Nanobody replacements at the surface of a YlbF family regulator

The target, a YlbF family regulator from a Spirochaetota bacterium: MSDIEDIKQKAYELANSIAEHPVATRYFSLLQQMNEDEEALQLLSRLVEHGKKLNQKMESGEIDIENDPVSVELREALIEKPLVKEFVTAQNEYLGLIKEIMEILHHRLNP

The starting binder, a 126-residue nanobody: QVQLVESGGGLVQAGDSLRLSCAASGRLSSFYAVAWFRQAPGKEREFVAAIILSDGSTYYADSVRGRFTISKDNAKNTVNLRMNSLKSEDTAIYYCAANYNELLLFLPKDEDNNYWGQGTQVTVSS

Structure prediction before any mutation:
């Protein structure tokens, strides 16, 4: 029991270190800004829906993302609403940090 | 802090084949996607090929379709680009790029959204 409680305390300390890292603080700050901006949330929703359609097209073979009319429209919308691009960029960096930490755990536990 | 390193570039004759490799300091399979881009002198960087690492789906620019093949090698922790039937217009610096976020597939070719290698030169003489 006490050994498990010590493991939990170390996990809490790790989570605190992650939460204080600039990559995490930037991500969560932008997430809050996204949640307060309905236009930005609508644009993100359009990106997600378009992504689902592109995944279906990848299975059929030929795809030209750069000239696809919806992809062109979304690219133009992102220029006019940079908050969404900033959020997706910060999310990519945050996911990278989390993945690196998970790789350390995986490697140590499954040598 | 993940670093990407390309290798396999060189000088070849038109019609030859080359194989480029992209290696990472961490496990490549943790990325969502890996892609190859290239930049010829005086031109903008252009998309060449991509692979989605979770399911192995691939796609290609029209200029290389049927000649180039992107693949992953989990044992060697690499993503490879096999280039057949090379042409002089394939001459460029080839860059490996990776990202963790599936939403980045739908953004323009925005170089700030990827982790990048330093590039490897491919020169195809006629």

The site was mostly helical. The binder's CDR3 lay across target L54, L78, V88 and N92, with salt bridges to target E66 and K85, while CDR1 reached target E103. Residues are numbered sequentially along each chain, not by an antibody scheme. All structures and binding outcomes here were computed, and none was measured.

1. The thing to know about D110N/E111P is that it weakened the predicted interaction relative to the starting design. Binder D110 had formed a salt bridge with target K85, which neutral asparagine cannot preserve, whereas binder E111 had no stable contact. The mutant could not be placed reliably, so blaming the lost charge is an inference.

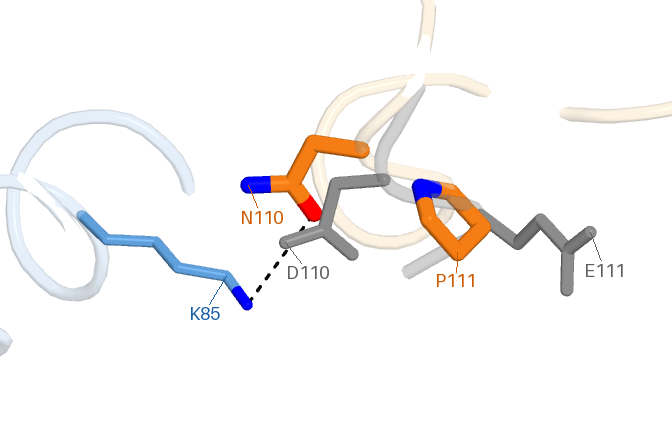
D110N/E111P beside target K85, with old side chains gray, new ones orange and target residues blue. In every panel, a dashed line is a polar contact in that particular model; the text follows the consensus of the predictions, so the two can differ.

2. With S30T/I52M/Y115F introduced, predicted affinity fell. The original residues had only grazed the target: binder S30 at target K99 and E103, binder I52 at target M58, and binder Y115 around target N92. No dependable binding geometry emerged, and such marginal contacts did not explain the loss.

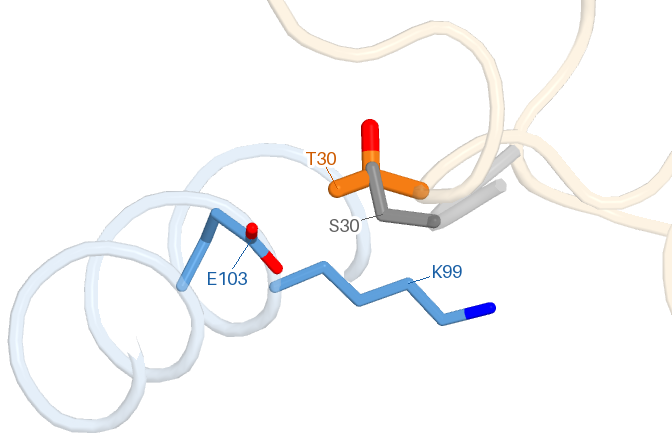
S30T beside target K99 and E103.

3. The I52R/F106V mutant was predicted to bind more strongly and became the current lead. In CDR2, the long arginine reached the backbone of target N55 with a hydrogen bond. In CDR3, valine kept phenylalanine's contact with target H50, gave up target G51 and L54, and hydrogen-bonded through its backbone to target R75. Neighbouring binder L105 settled against target L54 and N55, perhaps using the freed space. Either replacement could have driven the gain.

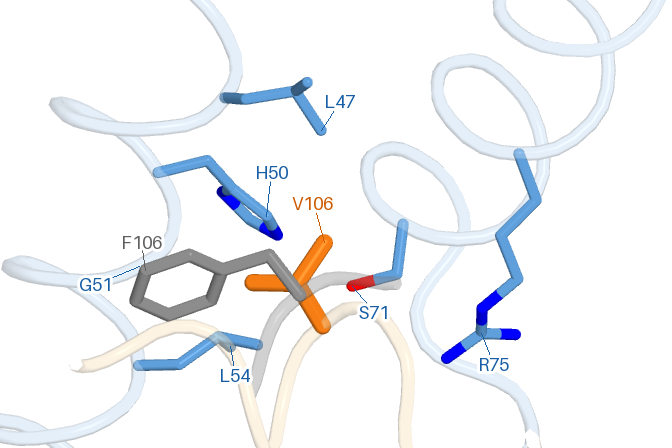
F106V among target H50, G51, L54 and R75.

4. Y59E/N113D greatly weakened the modelled interaction, leaving no trustworthy placement. Binder Y59 had rested on target M58, and the backbone of binder N113 had bonded to target N92. Trading an aromatic ring for a carboxylate near an acidic stretch of the target was plausibly costly, though the two new charges were not tested separately.

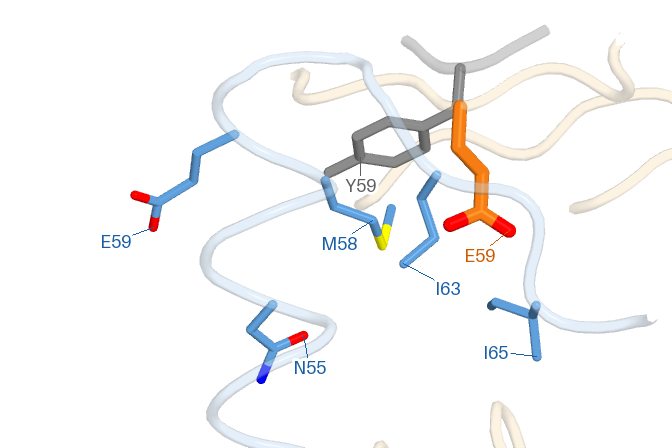
Y59E near target M58, E59, I63 and I65.

5. With R52N/E102T, computed affinity dropped. The shorter asparagine lost arginine's hydrogen bond to target N55. Binder E102 had lain against target K52 and bonded through its backbone to target N55, but threonine only brushed target G51. Binder L105 also left target N55, suggesting that the whole patch had loosened.

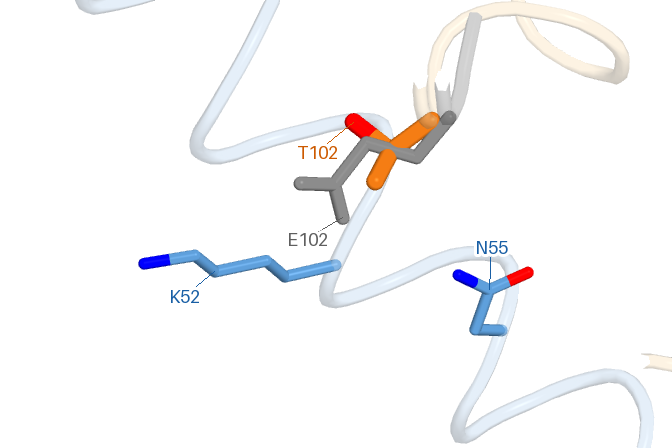
E102T beside target K52 and N55.

6. For S30L, predicted binding was stronger than that of the current lead, and the replacement was kept. Leucine retained serine's backbone hydrogen bond and packing with target K99 and extended to target E100 and E103. Charged side chains have aliphatic stems, which probably gave leucine a useful surface. Elsewhere, binder Y59 gained target I63, while binder Y100 lost target L95.

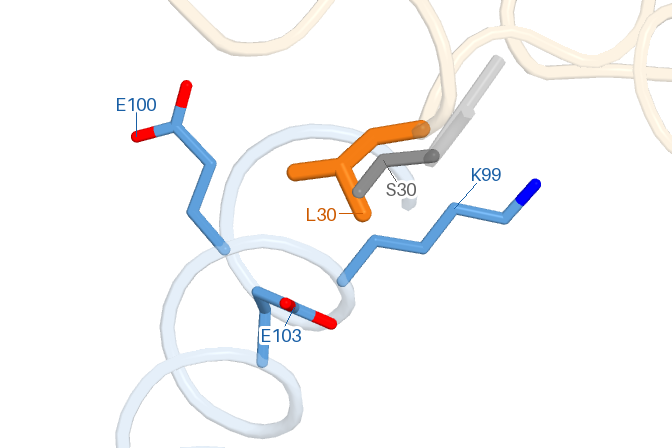
S30L alongside target K99, E100 and E103.

7. L30S/Y32D/V106L sharply weakened the predicted interaction, and no convincing complex formed. The mutant undid the leucine just gained, removed a ring lying on target N55, and enlarged the valine beside target H50. The reversion presumably contributed, but the other shares were unclear.

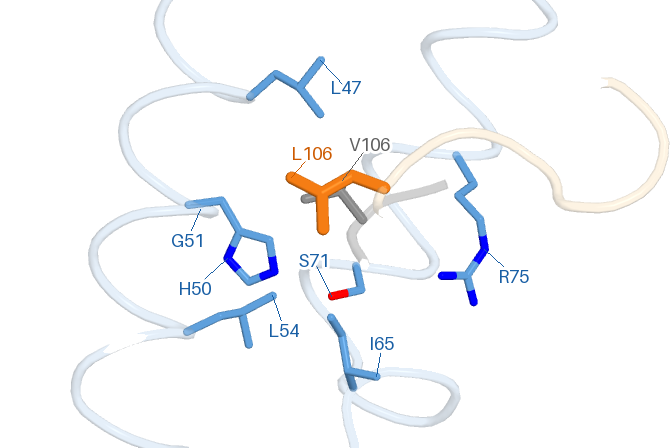
V106L among target L47, H50, S71 and R75.

8. Once Y32D/R52S/L105I was introduced, expected affinity fell steeply. All three original residues had touched target N55. Binder R52 had also paired with target E59, and binder L105 had nestled among target L54, M58 and I65. The mutant's position was uncertain, but it probably disturbed polar and hydrophobic contacts on the same patch.

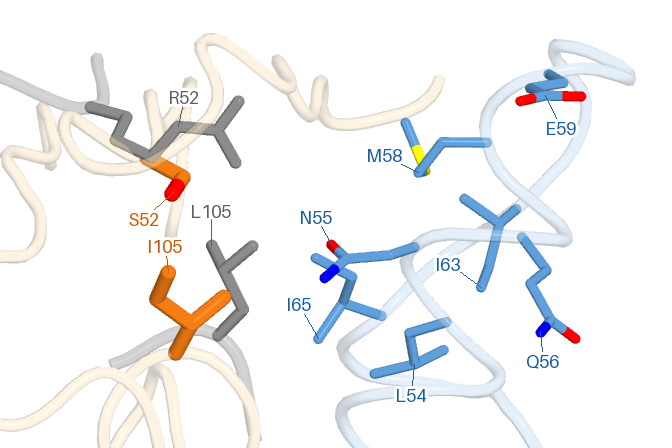
L105I and R52S near target L54, N55, M58, E59 and I65.

9. The N99S/E111P mutant had stronger predicted binding and became the current lead. Serine hydrogen-bonded to target N92, which the larger asparagine had only skimmed. Proline, like the glutamate before it, made no lasting contact, although it may have stiffened the loop. Its acceptance here pointed to D110N as the likelier problem in the first mutant.

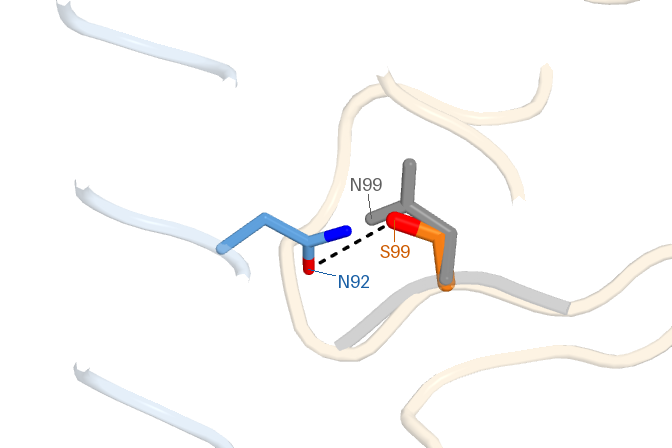
N99S beside target N92.

10. The point about P108I is that it weakened the computed interaction. Proline had fitted against target I65 and R75, whereas isoleucine hardly reached either, and adjacent binder L107 lost target L78. The proline ring probably held this part of CDR3 in a shape that hydrophobic bulk alone could not maintain.

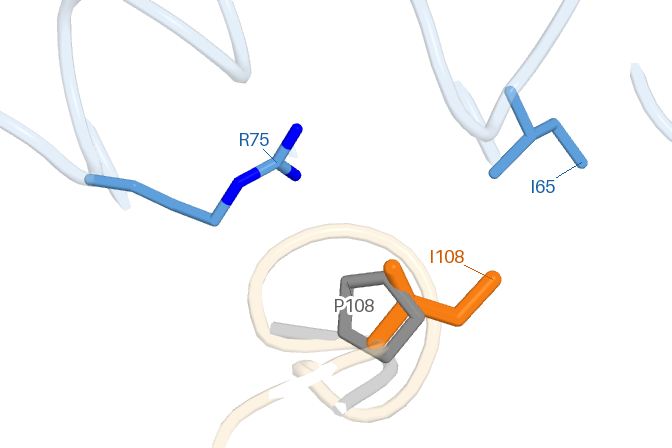
P108I beside target I65 and R75.

11. With Y100W/Y115P in place, predicted affinity dropped sharply. Tryptophan kept tyrosine's contacts with target N92, L95 and G96, adding target K99 and a hydrogen bond to the backbone of target N92. However, binder L30 lost its packing against target K99 and E100. The larger ring may have displaced that leucine, or proline, at a position with only glancing contacts, may have distorted the base of CDR3.

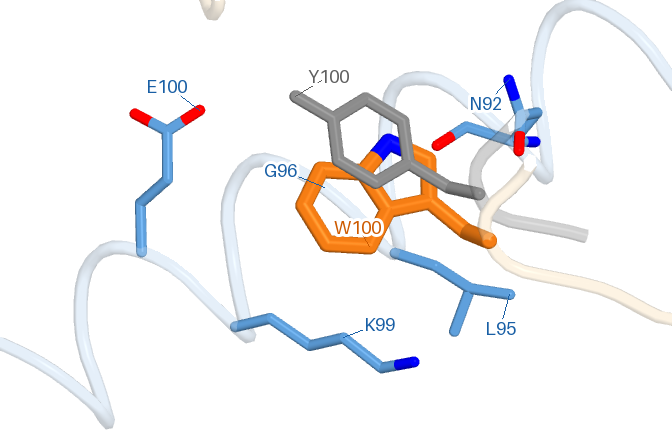
Y100W among target N92, L95, G96, K99 and E100.

12. Modelled binding of F31H/Y100R was far weaker than that of the current lead. Binder position 31 had no regular partner before or after. Arginine lost tyrosine's backbone hydrogen bond to target N92 and its packing around target G96. The nanobody shifted, and CDR1 lost contacts too. A flat ring probably suited the helix surface at that glycine better than a flexible cation near target K99.

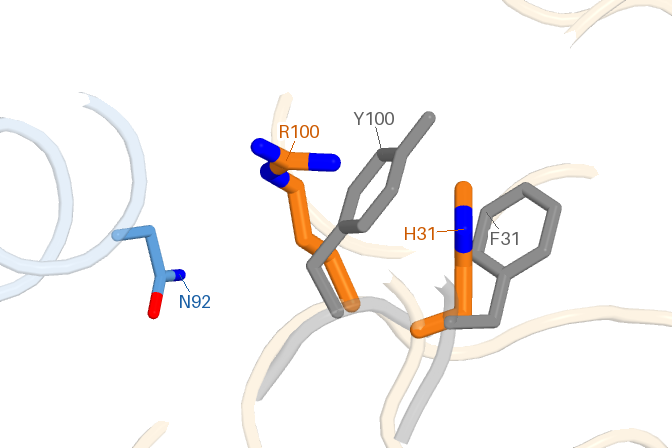
Y100R and F31H with target N92, the old binder superimposed on the new pose.

13. I51F/S57D/N101A greatly weakened the expected interaction and yielded no reliable arrangement. Binder I51 had scarcely met target M58, but binder S57 had hydrogen-bonded to target E59, which could repel an aspartate. Alanine also removed the side chain that had lain against target N92. Any of the three could have contributed.

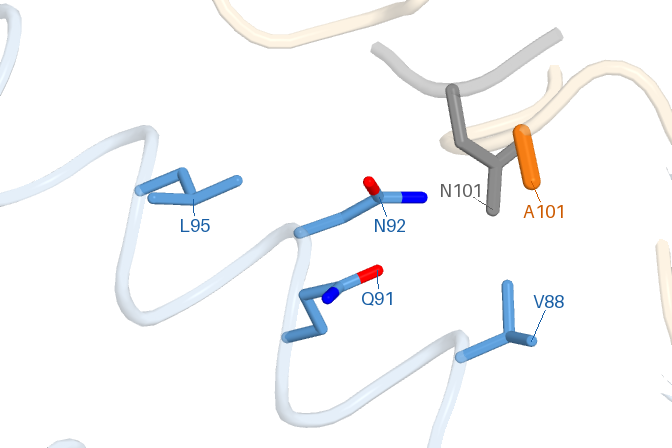
N101A near target V88, Q91, N92 and L95.

14. With Y32D/L103F introduced, predicted affinity held about steady, and the current lead stayed. Aspartate gave up tyrosine's contact with target N55, and binder R52 lost its hydrogen bond there. Phenylalanine kept leucine's contacts with target L47 and V88 and added target V48. A gain and a loss may have cancelled.

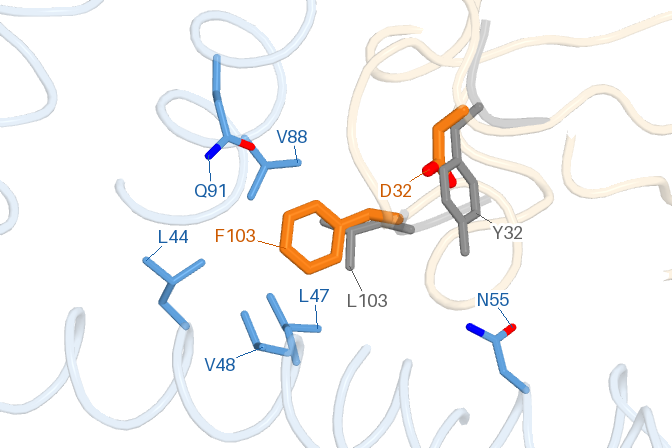
L103F and Y32D with target L47, V48, N55 and V88.

15. The Y100F/L105F mutant was predicted to bind far more weakly than the current lead. Binder F100 kept the ring packing but lost the backbone hydrogen bond to target N92, which removal of a side-chain hydroxyl did not directly explain. Binder F105 lost target L54, and binder R52 lost contacts with target N55 and M58. Extra bulk at binder position 105 may have nudged the loop, though neither replacement was isolated.

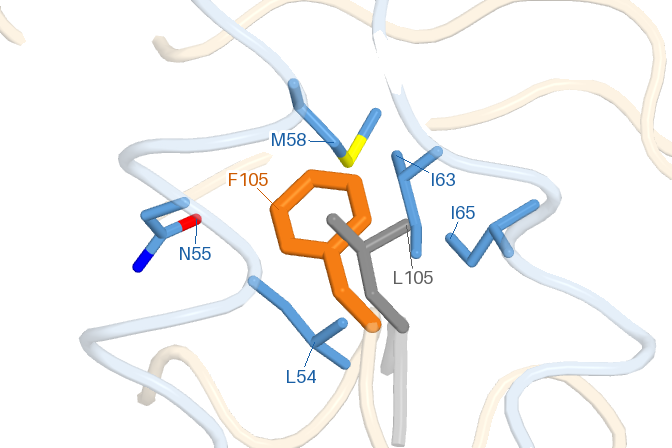
L105F among target L54, N55, M58 and I65.

16. S57F/L103F/L104A strengthened the predicted interaction, and all three replacements were carried forward. Binder F57 exchanged serine's hydrogen bond to target E59 for packing against target M58 and E59. Binder F103 covered target L44 and V48 as well as L47 and V88, a hydrophobic patch suited to a larger ring. Binder position 104 had no persistent contact either way, while binder Y32 and N101 gained hydrogen bonds to target N55 and Q91, respectively. The rings were plausible contributors, but the credit could not be divided.

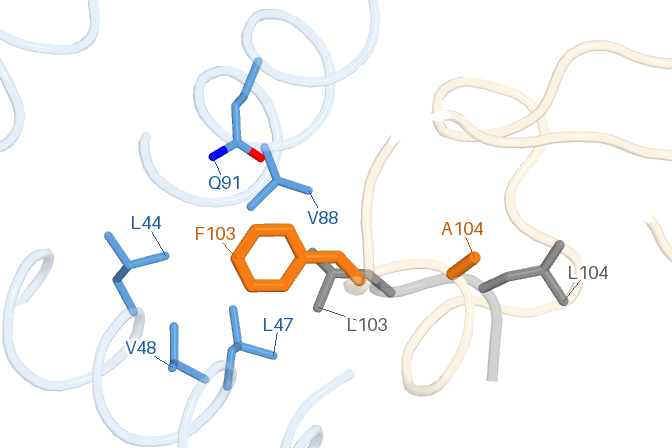
L103F and L104A near target L44, L47, V48 and V88.

17. With Y32Q/N101Q, computed affinity fell a long way. Binder Q32 lost tyrosine's hydrogen bond to target N55. Binder Q101, a methylene longer than asparagine, still bonded to the backbone of target V88 but lost the bonds to target Q91 and N92. Binder S99 also lost its bond to target N92, suggesting a network sensitive to side-chain length.

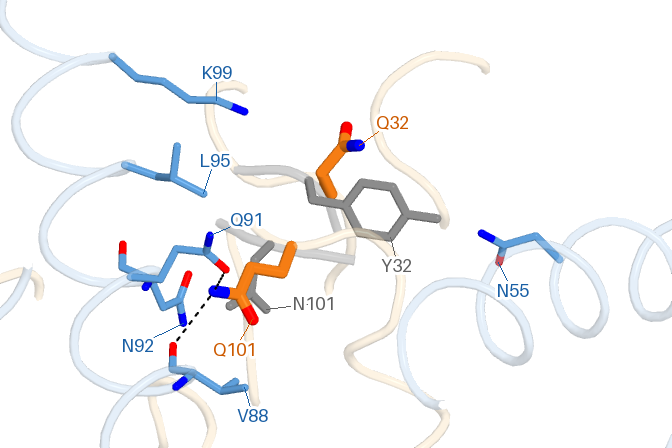
N101Q and Y32Q with target N55, V88, Q91 and N92.

The best design was mutant 16, carrying S30L/I52R/S57F/N99S/L103F/L104A/F106V/E111P. It was predicted to bind far better than the start, with a confidently modelled interface.

Its sequence: QVQLVESGGGLVQAGDSLRLSCAASGRLSLFYAVAWFRQAPGKEREFVAAIRLSDGFTYYADSVRGRFTISKDNAKNTVNLRMNSLKSEDTAIYYCAASYNEFALVLPKDPDNNYWGQGTQVTVSS

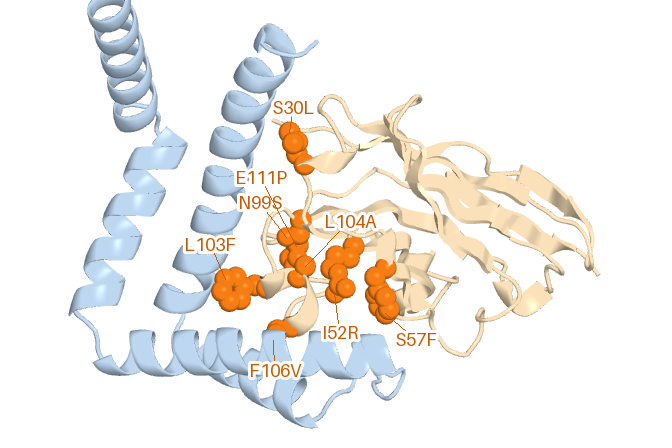
The whole final complex, with the target pale blue, the binder pale orange and side chains that differ from the start as orange spheres.

The predictions favored a CDR3 combining precise polar contacts with fitted hydrophobic packing. Target N92 was the polar hub, engaged by binder S99 and the backbones of binder Y100, N101 and N113. The preferred binder had an aromatic ring at 103 for the patch around target L47, leucine at 105 against target L54, compact valine at 106 and proline at 108. Its acidic D110 and D112 paired with target K85.

Outside CDR3, the models favored leucine at binder position 30 along target K99 to E103, binder Y32 and R52 bonding to target N55, and rings at binder positions 57 and 59 over target M58. They argued against replacing binder Y100, N101 or P108, neutralizing binder D110, or adding acids near target E59. Only S30L and P108I were tested alone, so the other preferences rest on combined replacements and are less certain.